# Glycolipid-binding domain-containing protein (Bacteroidota): a minibinder, step by step

The target is a glycolipid-binding domain-containing protein from Bacteroidota.

Target sequence: MKILIWKGIIYNSLEYFKLTQQGGFFMVDSNIIGYYEDKIYTLKYHLKIDEHWNVQGLDLEYEVNGVNKRIKGNKVKNDWEINGSIIIDFQGIDYIDISLTPFTNTLPINSLNLEVGESTDIKVLYFDILNDGIKPVHQNYSKTNMLTFQYKNVPKDFEADLEVDHLGLVVNYPGLFTKVAEI

Starting minibinder, the first template: RSAAREEEDRQMREMEELLQRLLRRMAEMMEEHPNGEMDPDEEYSFRRMARMAIAAMRELRRRRERRAREQ

In silico complex, binder last:
């Protein structure tokens, strides 16, 4: 069992993150509180992740300025079932990216098994929590050293250099998140 | 110097560097679209970068003001 706290620097947030292993799966349970884009929010998320770091299920429960929302998702073969409906536009997307947390960067970092100097393009299902959006996004991941990665969006808008620990969990996401405690 | 002060200095430098990168990329996108016509994905990215830049500027100001009061 891994427990840590991330501080969101510009996101003005704290995340209590817990990772456990159960029956060949990784289980993530996390809680975030914060203030960003003039919105006060909480996010509780649960992820079921297989032994290859592929997400099988998600449960996102959040409140933004007092308004509650919930997204439940399951990967069914090549499809995503979101809130009980198969979404054709999401077919074949293997990764998720949840706004307001650095954790979902760990998913491609651990599953792609890149060698230093190697890069690859991926497609992620991006969950924009504060704006109630779910959309496919293209990203590129590069391994720059043993514990450092660079990722960027396509179209090219933003580049980030990520420092991770031996579990692929983010230690520093410059300007955005930093790990401040762990056990 | 204390470890807490060193960590704050590091975070402020990283926010300043982030702000520089965001403003530079936003300016580049404006030059690529002199009539202001961006496709929806580019417009989404531009707006997201603007929100991040505003957040970085606000947090830097908050920390600088706090440090000034503690002197």

Every structure and every binding effect below was computed; nothing was measured.

## 1. E14->M + R25->V + A56->R

This triple substitution was predicted to impair binding severely, so the template stayed as it was. In the template, E14 and R25 sit on the binder's helix 1. E14 hydrogen-bonded to the target's N172 and rested against P174, while R25 hydrogen-bonded to the backbone of K156 and lay against D157. A56, on helix 2, only grazed I10. The variant could not be placed reliably on the target, so its new contacts are unknown. One likely factor is that valine's side chain cannot hydrogen-bond as R25 did.

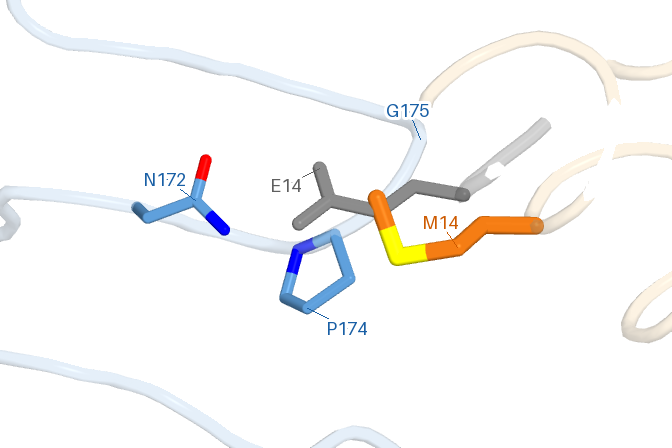
Close-up of E14->M laid onto the earlier design's pose, with the old side chain gray, the new one orange and target residues N172, P174 and G175 blue. Only one of the repeated predictions is pictured each time, with dashes for its possible hydrogen bonds; only those that persist from model to model count as bonds in the text.

## 2. M15->L + L18->V + L22->Q

The variant scored far below the template in the predictions and was dropped. All three positions are on helix 1. M15 had covered the target's I9 and I10; L15 touched I9 and G175 instead. L18 had reached F158, G175 and L176, but V18 kept only L176. L22 had rested on F158, which Q22 merely brushed. R25 picked up a salt bridge with E159, while M52 lost I10 and L176. Valine is smaller than leucine, which probably explains the contact lost at position 18, though the three effects cannot be separated.

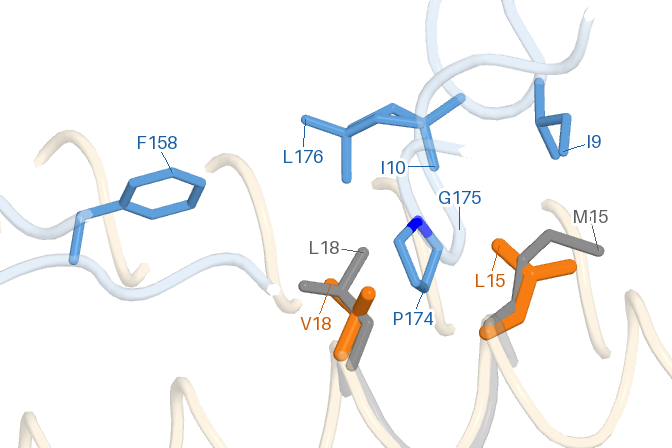
Close-up of L18->V and M15->L, with target residues I9, I10, F158, P174, G175 and L176.

## 3. S45->R + I54->N

This pair scored about level with the template, which was therefore kept. S45, on helix 2, had hydrogen-bonded to the target's D157. R45 formed a salt bridge with D157 and also rested against P155. Position 54, on the same helix, had no lasting target contact before or after. Elsewhere, L22 lost F158 and Y44 lost Y126. An arginine suits an acidic neighbor such as D157, and those losses may have offset the gain.

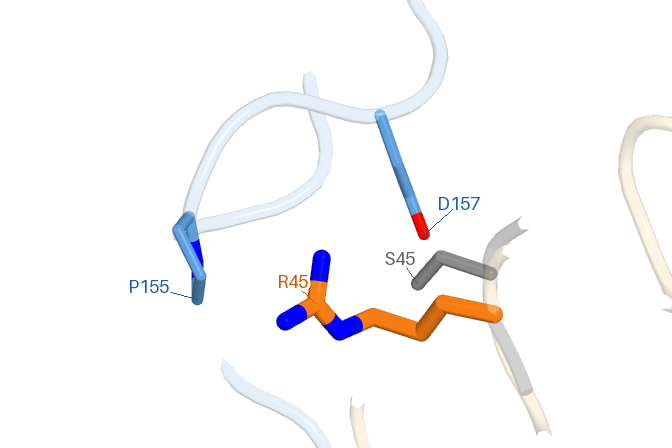
Close-up of S45->R, with target residues P155 and D157.

## 4. M15->I + R51->G

Compared with the template, this was a poorer predicted binder, by a plain margin, and neither substitution was carried forward. On helix 1, M15 had touched both I9 and I10 of the target; I15 kept only I9. On helix 2, R51 had formed a salt bridge with E37, and G51 did little more than graze Y36 and E37. Hydrogen bonds from R10 to N172 and from S45 to D157 also disappeared, despite new contacts from R25, E42 and M49. Isoleucine's shorter side chain may cover the I9/I10 patch less fully, but the pair does not show how much each change mattered.

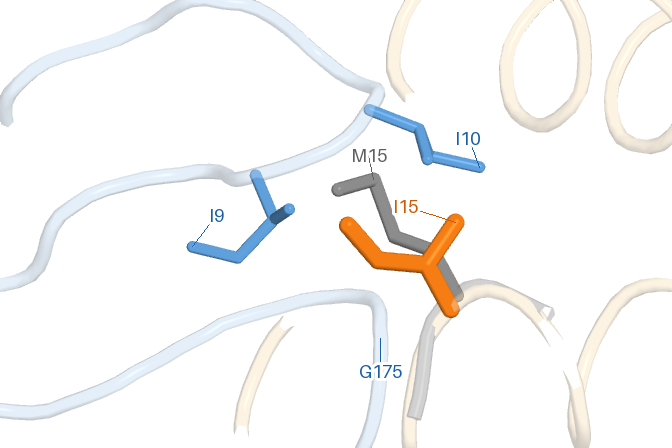
Close-up of M15->I, with target residues I9, I10 and G175.

## 5. E42->R + R58->P

The pair was expected to be a much weaker binder, and the template was retained. Both residues are on helix 2. E42 had no steady partner on the target, whereas R58 formed a salt bridge with D38. No trustworthy arrangement emerged for the variant, so the fate of those contacts cannot be read. Proline carries no charge to pair with D38 and tends to disrupt helices, which makes it a plausible contributor.

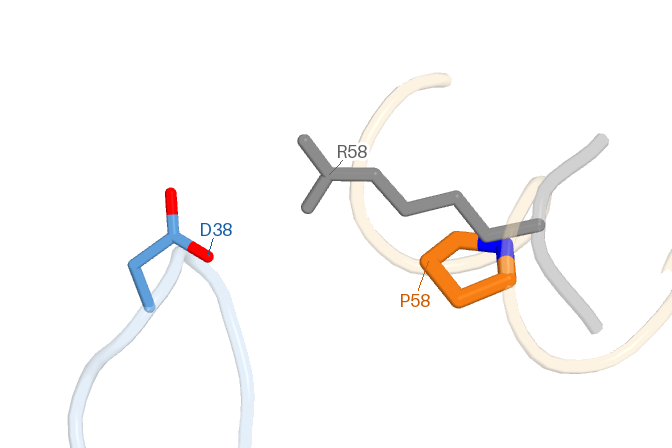
Close-up of R58->P laid onto the earlier design's pose, with target residue D38.

## 6. M15->Q + S45->L + M52->I

Predicted affinity fell sharply with this set, and the template did not change. M15, on helix 1, had covered the target's I9 and I10. On helix 2, S45 hydrogen-bonded to D157, and M52 reached I10, F158 and L176. The model gave no dependable position for the altered binder. Glutamine's polar end is a poor match for two isoleucines, which may be part of the problem, but all three substitutions touched the interface and none was tested alone.

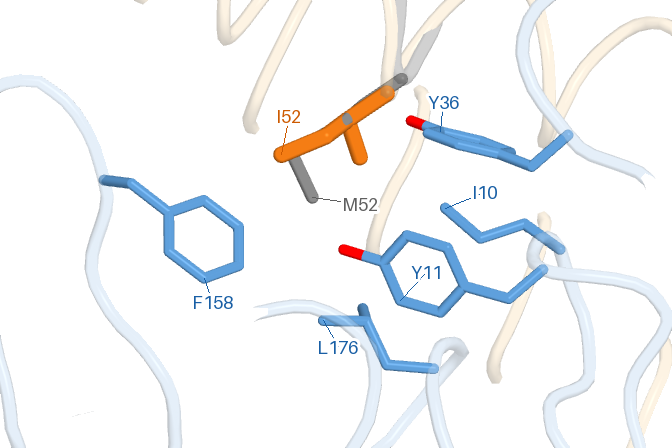
Close-up of M52->I laid onto the earlier design's pose, with target residues I10, Y11, Y36, F158 and L176.

## 7. E7->D + Q11->M + R25->K

Despite looking mild on paper, these helix 1 substitutions were predicted to impair binding by a large margin, and they were set aside. E7 only skimmed the target's T178, and Q11 rested on I9. R25 hydrogen-bonded to the backbone of K156 and lay against D157. The variant's pose was too uncertain to interpret. Lysine keeps arginine's positive charge but has fewer hydrogen-bonding groups, so K25 may be an incomplete replacement.

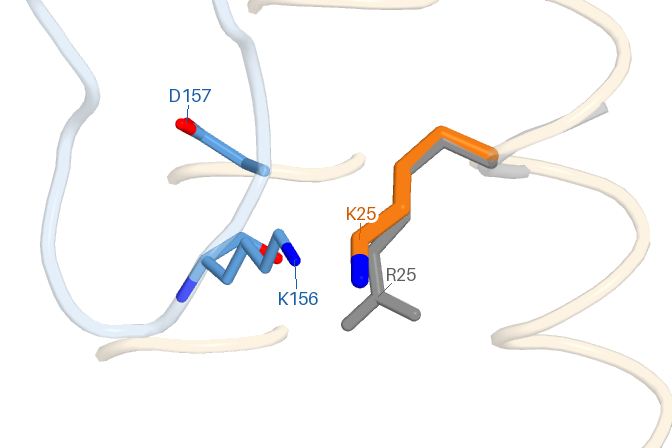
Close-up of R25->K laid onto the earlier design's pose, with target residues K156 and D157.

## 8. R51->E + A55->I + E59->I

This variant scored far below the template in the predictions, so the starting design remained in place. All three substitutions are on helix 2. R51 had paired with the target's E37, while E51 just touched Y36. I55 kept A55's contacts with I10 and Y36 and added E37; I59 gained I10. R58 also formed a salt bridge with E37, though M52 lost L176. More contact did not mean better predicted binding here. A likely cost is the negative charge of E51 near the equally negative E37.

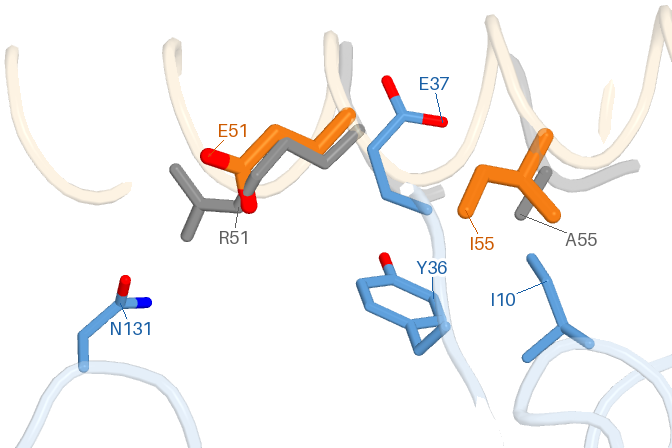
Close-up of A55->I and R51->E, with target residues I10, Y36, E37 and N131.

## 9. S45->R + R51->G + I54->N

The three helix 2 substitutions together were predicted to improve binding by a plain margin, and all three were carried into a new template. R45 formed a salt bridge with the target's D157 and rested against P155. G51 gave up R51's salt bridge with E37, but its backbone hydrogen-bonded to Y36, as did the backbone of M52. R25 gained a salt bridge with D157, and R48 came to rest on Y126. N54 had no lasting contact. Step 3 had the same R45 and N54 without G51 and only drew level, so G51 accounts for the difference between those two variants. Its lack of a side chain may allow the closer backbone approach.

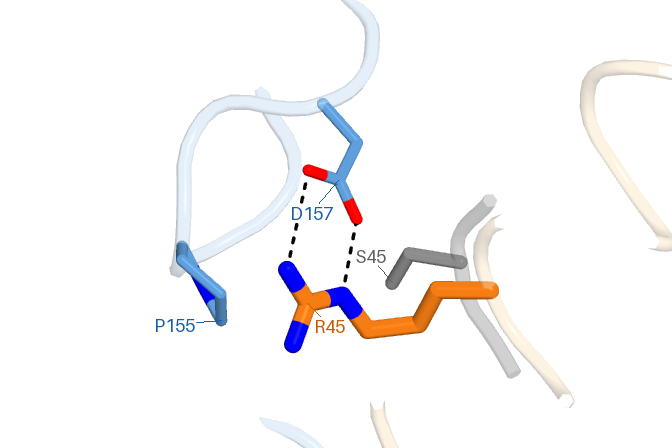
Close-up of S45->R, with target residues P155 and D157.

## 10. R48->K + A56->E

Against the new template, this pair was a far poorer predicted binder and was rejected. R48, on helix 2, had hydrogen-bonded to the target's Y126 and rested against its ring. A56, farther along that helix, lightly touched I10. The variant's placement was not credible enough to show what replaced these contacts. Lysine has fewer hydrogen-bonding groups than arginine, which could weaken the link to Y126, but A56->E may have contributed as well.

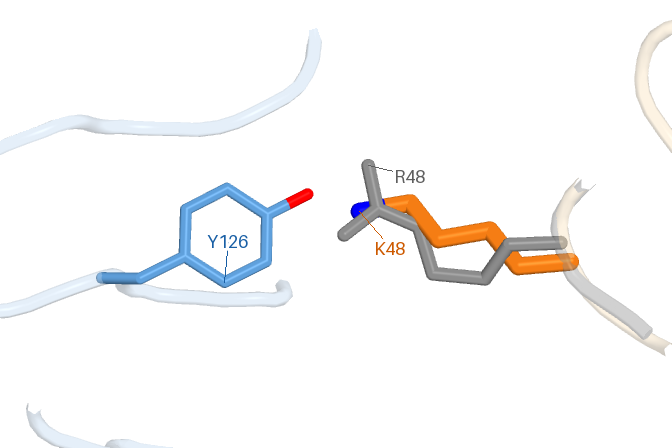
Close-up of R48->K laid onto the earlier design's pose, with target residue Y126.

## 11. R21->E + D41->E + R63->D

The model expected this combination to reduce affinity greatly, so the template from step 9 stood. R21, on helix 1, came just within reach of the target's E159. On helix 2, D41 had a salt bridge with K135, while R63 sat near K7, a residue of like charge. R63->D might have looked helpful there, yet the full set lost its reliable pose. One possible reason is that R21->E puts a negative charge near E159.

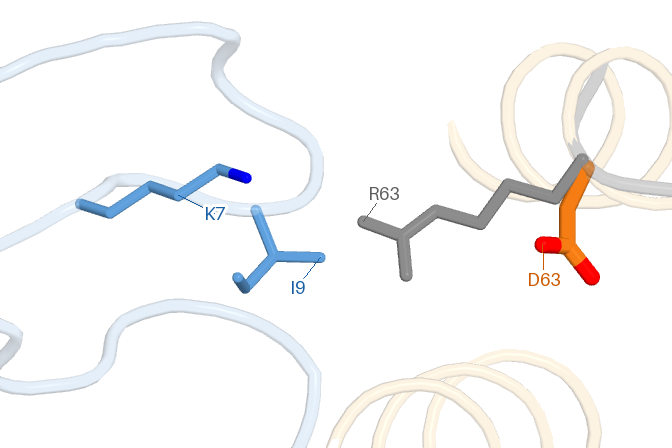
Close-up of R63->D laid onto the earlier design's pose, with target residues K7 and I9.

## 12. R48->Q + G51->R

Here the predicted loss was again large, and the template kept R48 and G51. In that template, R48 hydrogen-bonded to the target's Y126 and lay against it, while the backbone of G51 hydrogen-bonded to Y36. No firm contacts could be assigned to the variant. Restoring R51 alone would recreate the step 3 design, which merely matched the start. The much deeper drop here therefore suggests that losing R48 also mattered.

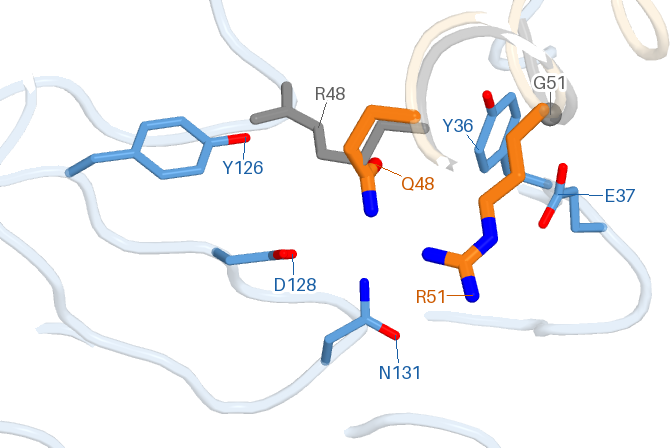
Close-up of G51->R and R48->Q, with target residues Y36, E37, Y126, D128 and N131.

## 13. R21->H + R25->L

These two helix 1 substitutions produced a much weaker predicted binder, and the template was unchanged. R21 made only slight contact with the target's E159. R25 was more engaged, resting against D157 and forming a salt bridge with it. The variant did not settle into a pose that could be trusted. Leucine has no charge with which to pair with D157, a probable part of the loss, although R21->H was changed at the same time.

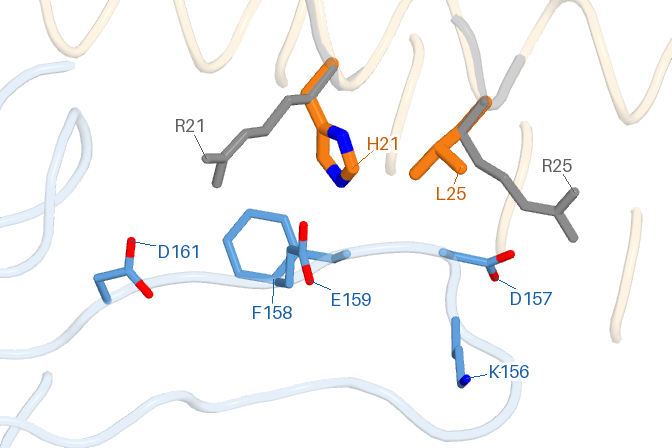
Close-up of R25->L and R21->H laid onto the earlier design's pose, with target residues K156, D157, F158, E159 and D161.

## 14. E14->F + R45->P + A56->M

The set was predicted to impair binding heavily, and nothing from it was kept. E14, on helix 1, hydrogen-bonded to the target's N172 and rested on P174. On helix 2, R45 paired with D157 and touched P155, while A56 grazed I10. The modelled complex was too unsure to reveal new contacts. Phenylalanine's side chain cannot replace E14's hydrogen bond, which may account for some of the drop, but R45 and A56 changed too.

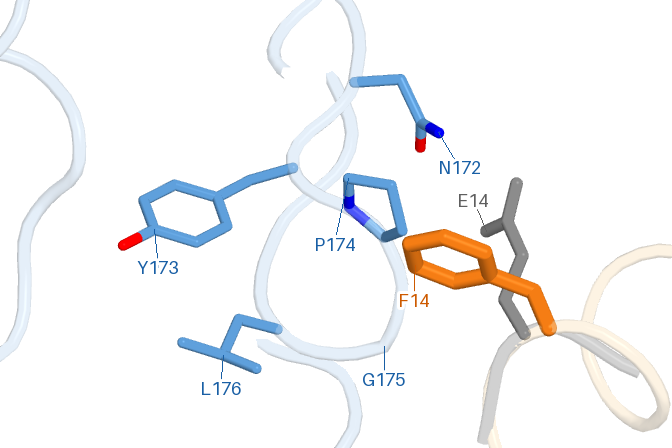
Close-up of E14->F laid onto the earlier design's pose, with target residues N172, Y173, P174, G175 and L176.

## 15. E14->N + L18->F + Y44->H

Scoring far below the template, this variant was discarded. On helix 1, E14 bonded to the target's N172, and L18 lay against F158, G175 and L176. On helix 2, Y44 hydrogen-bonded to D128 and rested on K135. The prediction offered no secure view of the replacements. Phenylalanine is bulkier than leucine and may not fit where L18 sat, but the other two substitutions also altered contact residues.

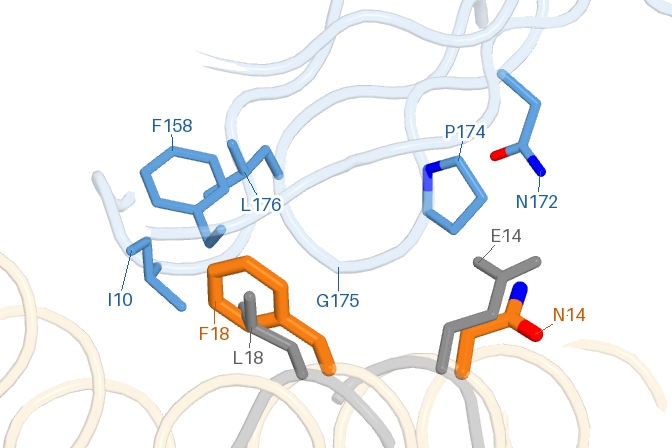
Close-up of L18->F and E14->N, with target residues I10, F158, N172, P174, G175 and L176.

## 16. L18->Y + R62->T

This pair, too, was expected to reduce affinity by a wide margin, leaving the template intact. L18, on helix 1, contacted the target's F158, G175 and L176; R62, on helix 2, had only a passing contact with N12. With no well-supported pose, the new contacts stay unknown. Tyrosine is larger than leucine and adds a polar group, a doubtful match for this mostly greasy patch.

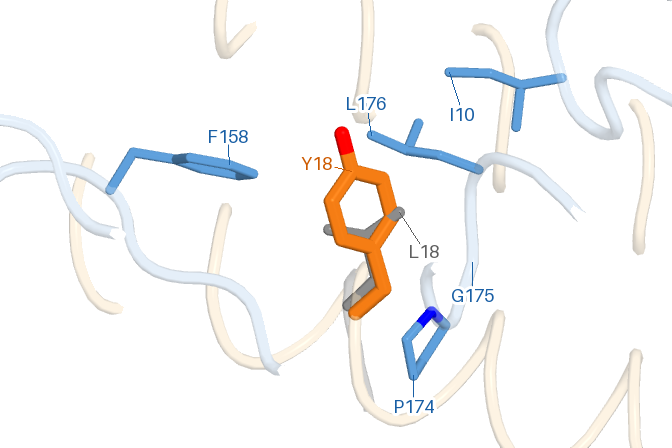
Close-up of L18->Y, with target residues I10, F158, P174, G175 and L176.

## 17. E7->Y + R21->K + A56->D

The variant was a far poorer predicted binder than the template and went no further. All three original residues made only marginal contact: on helix 1, E7 with the target's T178 and R21 with E159; on helix 2, A56 with I10. Those faint contacts do not readily explain so large a drop, and the variant had no reliable pose to examine. Placing a charged aspartate near the greasy I10 is one plausible cost.

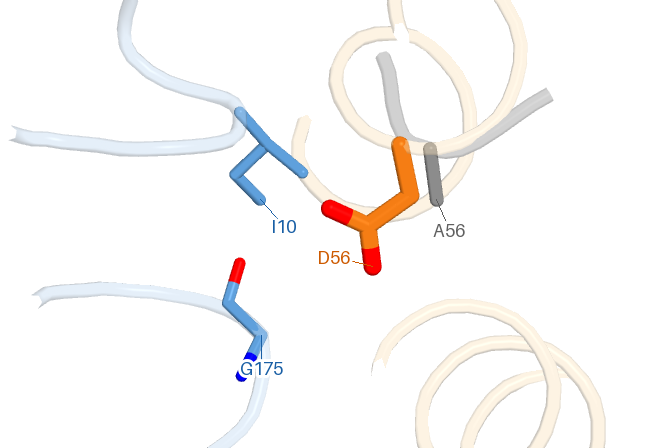
Close-up of A56->D laid onto the earlier design's pose, with target residues I10 and G175.

## 18. M30->R + M49->L

This pair scored plainly above the template in the predictions, and both substitutions were adopted. M30, on helix 1, had no lasting target contact, and neither did R30. On helix 2, L49 rested against the target's D157 just as M49 had. The listed contacts therefore do not explain the gain, and the pair leaves open which substitution produced it.

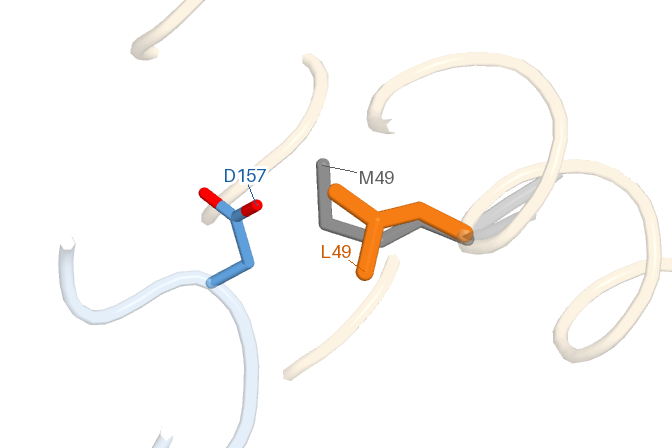
Close-up of M49->L, with target residue D157.

## The resulting design

The overall best is the template from step 18, which carries M30->R, S45->R, M49->L, R51->G and I54->N. It is predicted to bind far better than the starting design, in a confidently modelled pose.

Final design: RSAAREEEDRQMREMEELLQRLLRRMAEMREEHPNGEMDPDEEYRFRRLAGMANAAMRELRRRRERRAREQ

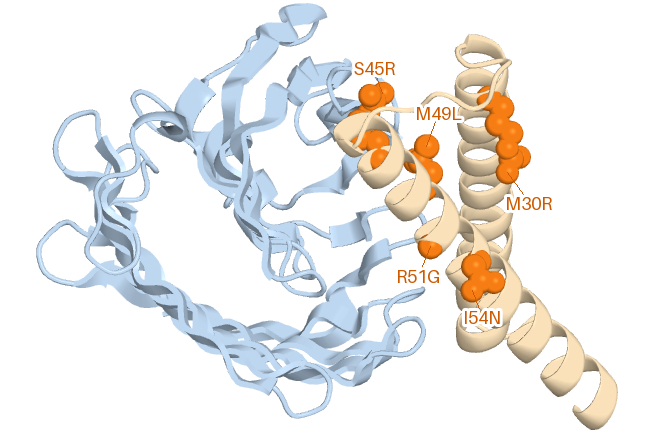
The whole final complex, with the target pale blue, the binder pale orange and the side chains that differ from the start shown as orange spheres.

## What this target wants from a binder

The predictions favor a greasy center with charged and polar contacts around it. On helix 1, M15 covers the target's I9 and I10, and L18 reaches F158, G175 and L176. On helix 2, M52 bridges I10, F158 and L176. Leucine, isoleucine and glutamine at 15, and valine, phenylalanine and tyrosine at 18, all appeared in weaker predicted binders. Each came with other changes, so keeping M15 and L18 is a cautious preference, not an isolated result.

Near the target's acidic D157, arginine is favored at 25 and 45. Valine, lysine and leucine at 25 all came in losing combinations, as did leucine and proline at 45. R45 itself only drew level until G51 joined it. E14 suits N172, D41 suits K135, Y44 suits D128, and R48 suits Y126; replacements there also fared badly, always in company.

Position 51 has the clearest lesson: with R45 and N54 present, glycine was better than arginine in the predictions, alongside a backbone hydrogen bond to Y36. Glutamate there, near E37, is best avoided. At 56, the small alanine seems the safest choice, since arginine, glutamate, methionine and aspartate all appeared in much weaker predicted binders. R63 still sits near the like-charged K7, but its one replacement was tested alongside two others, so that question remains open.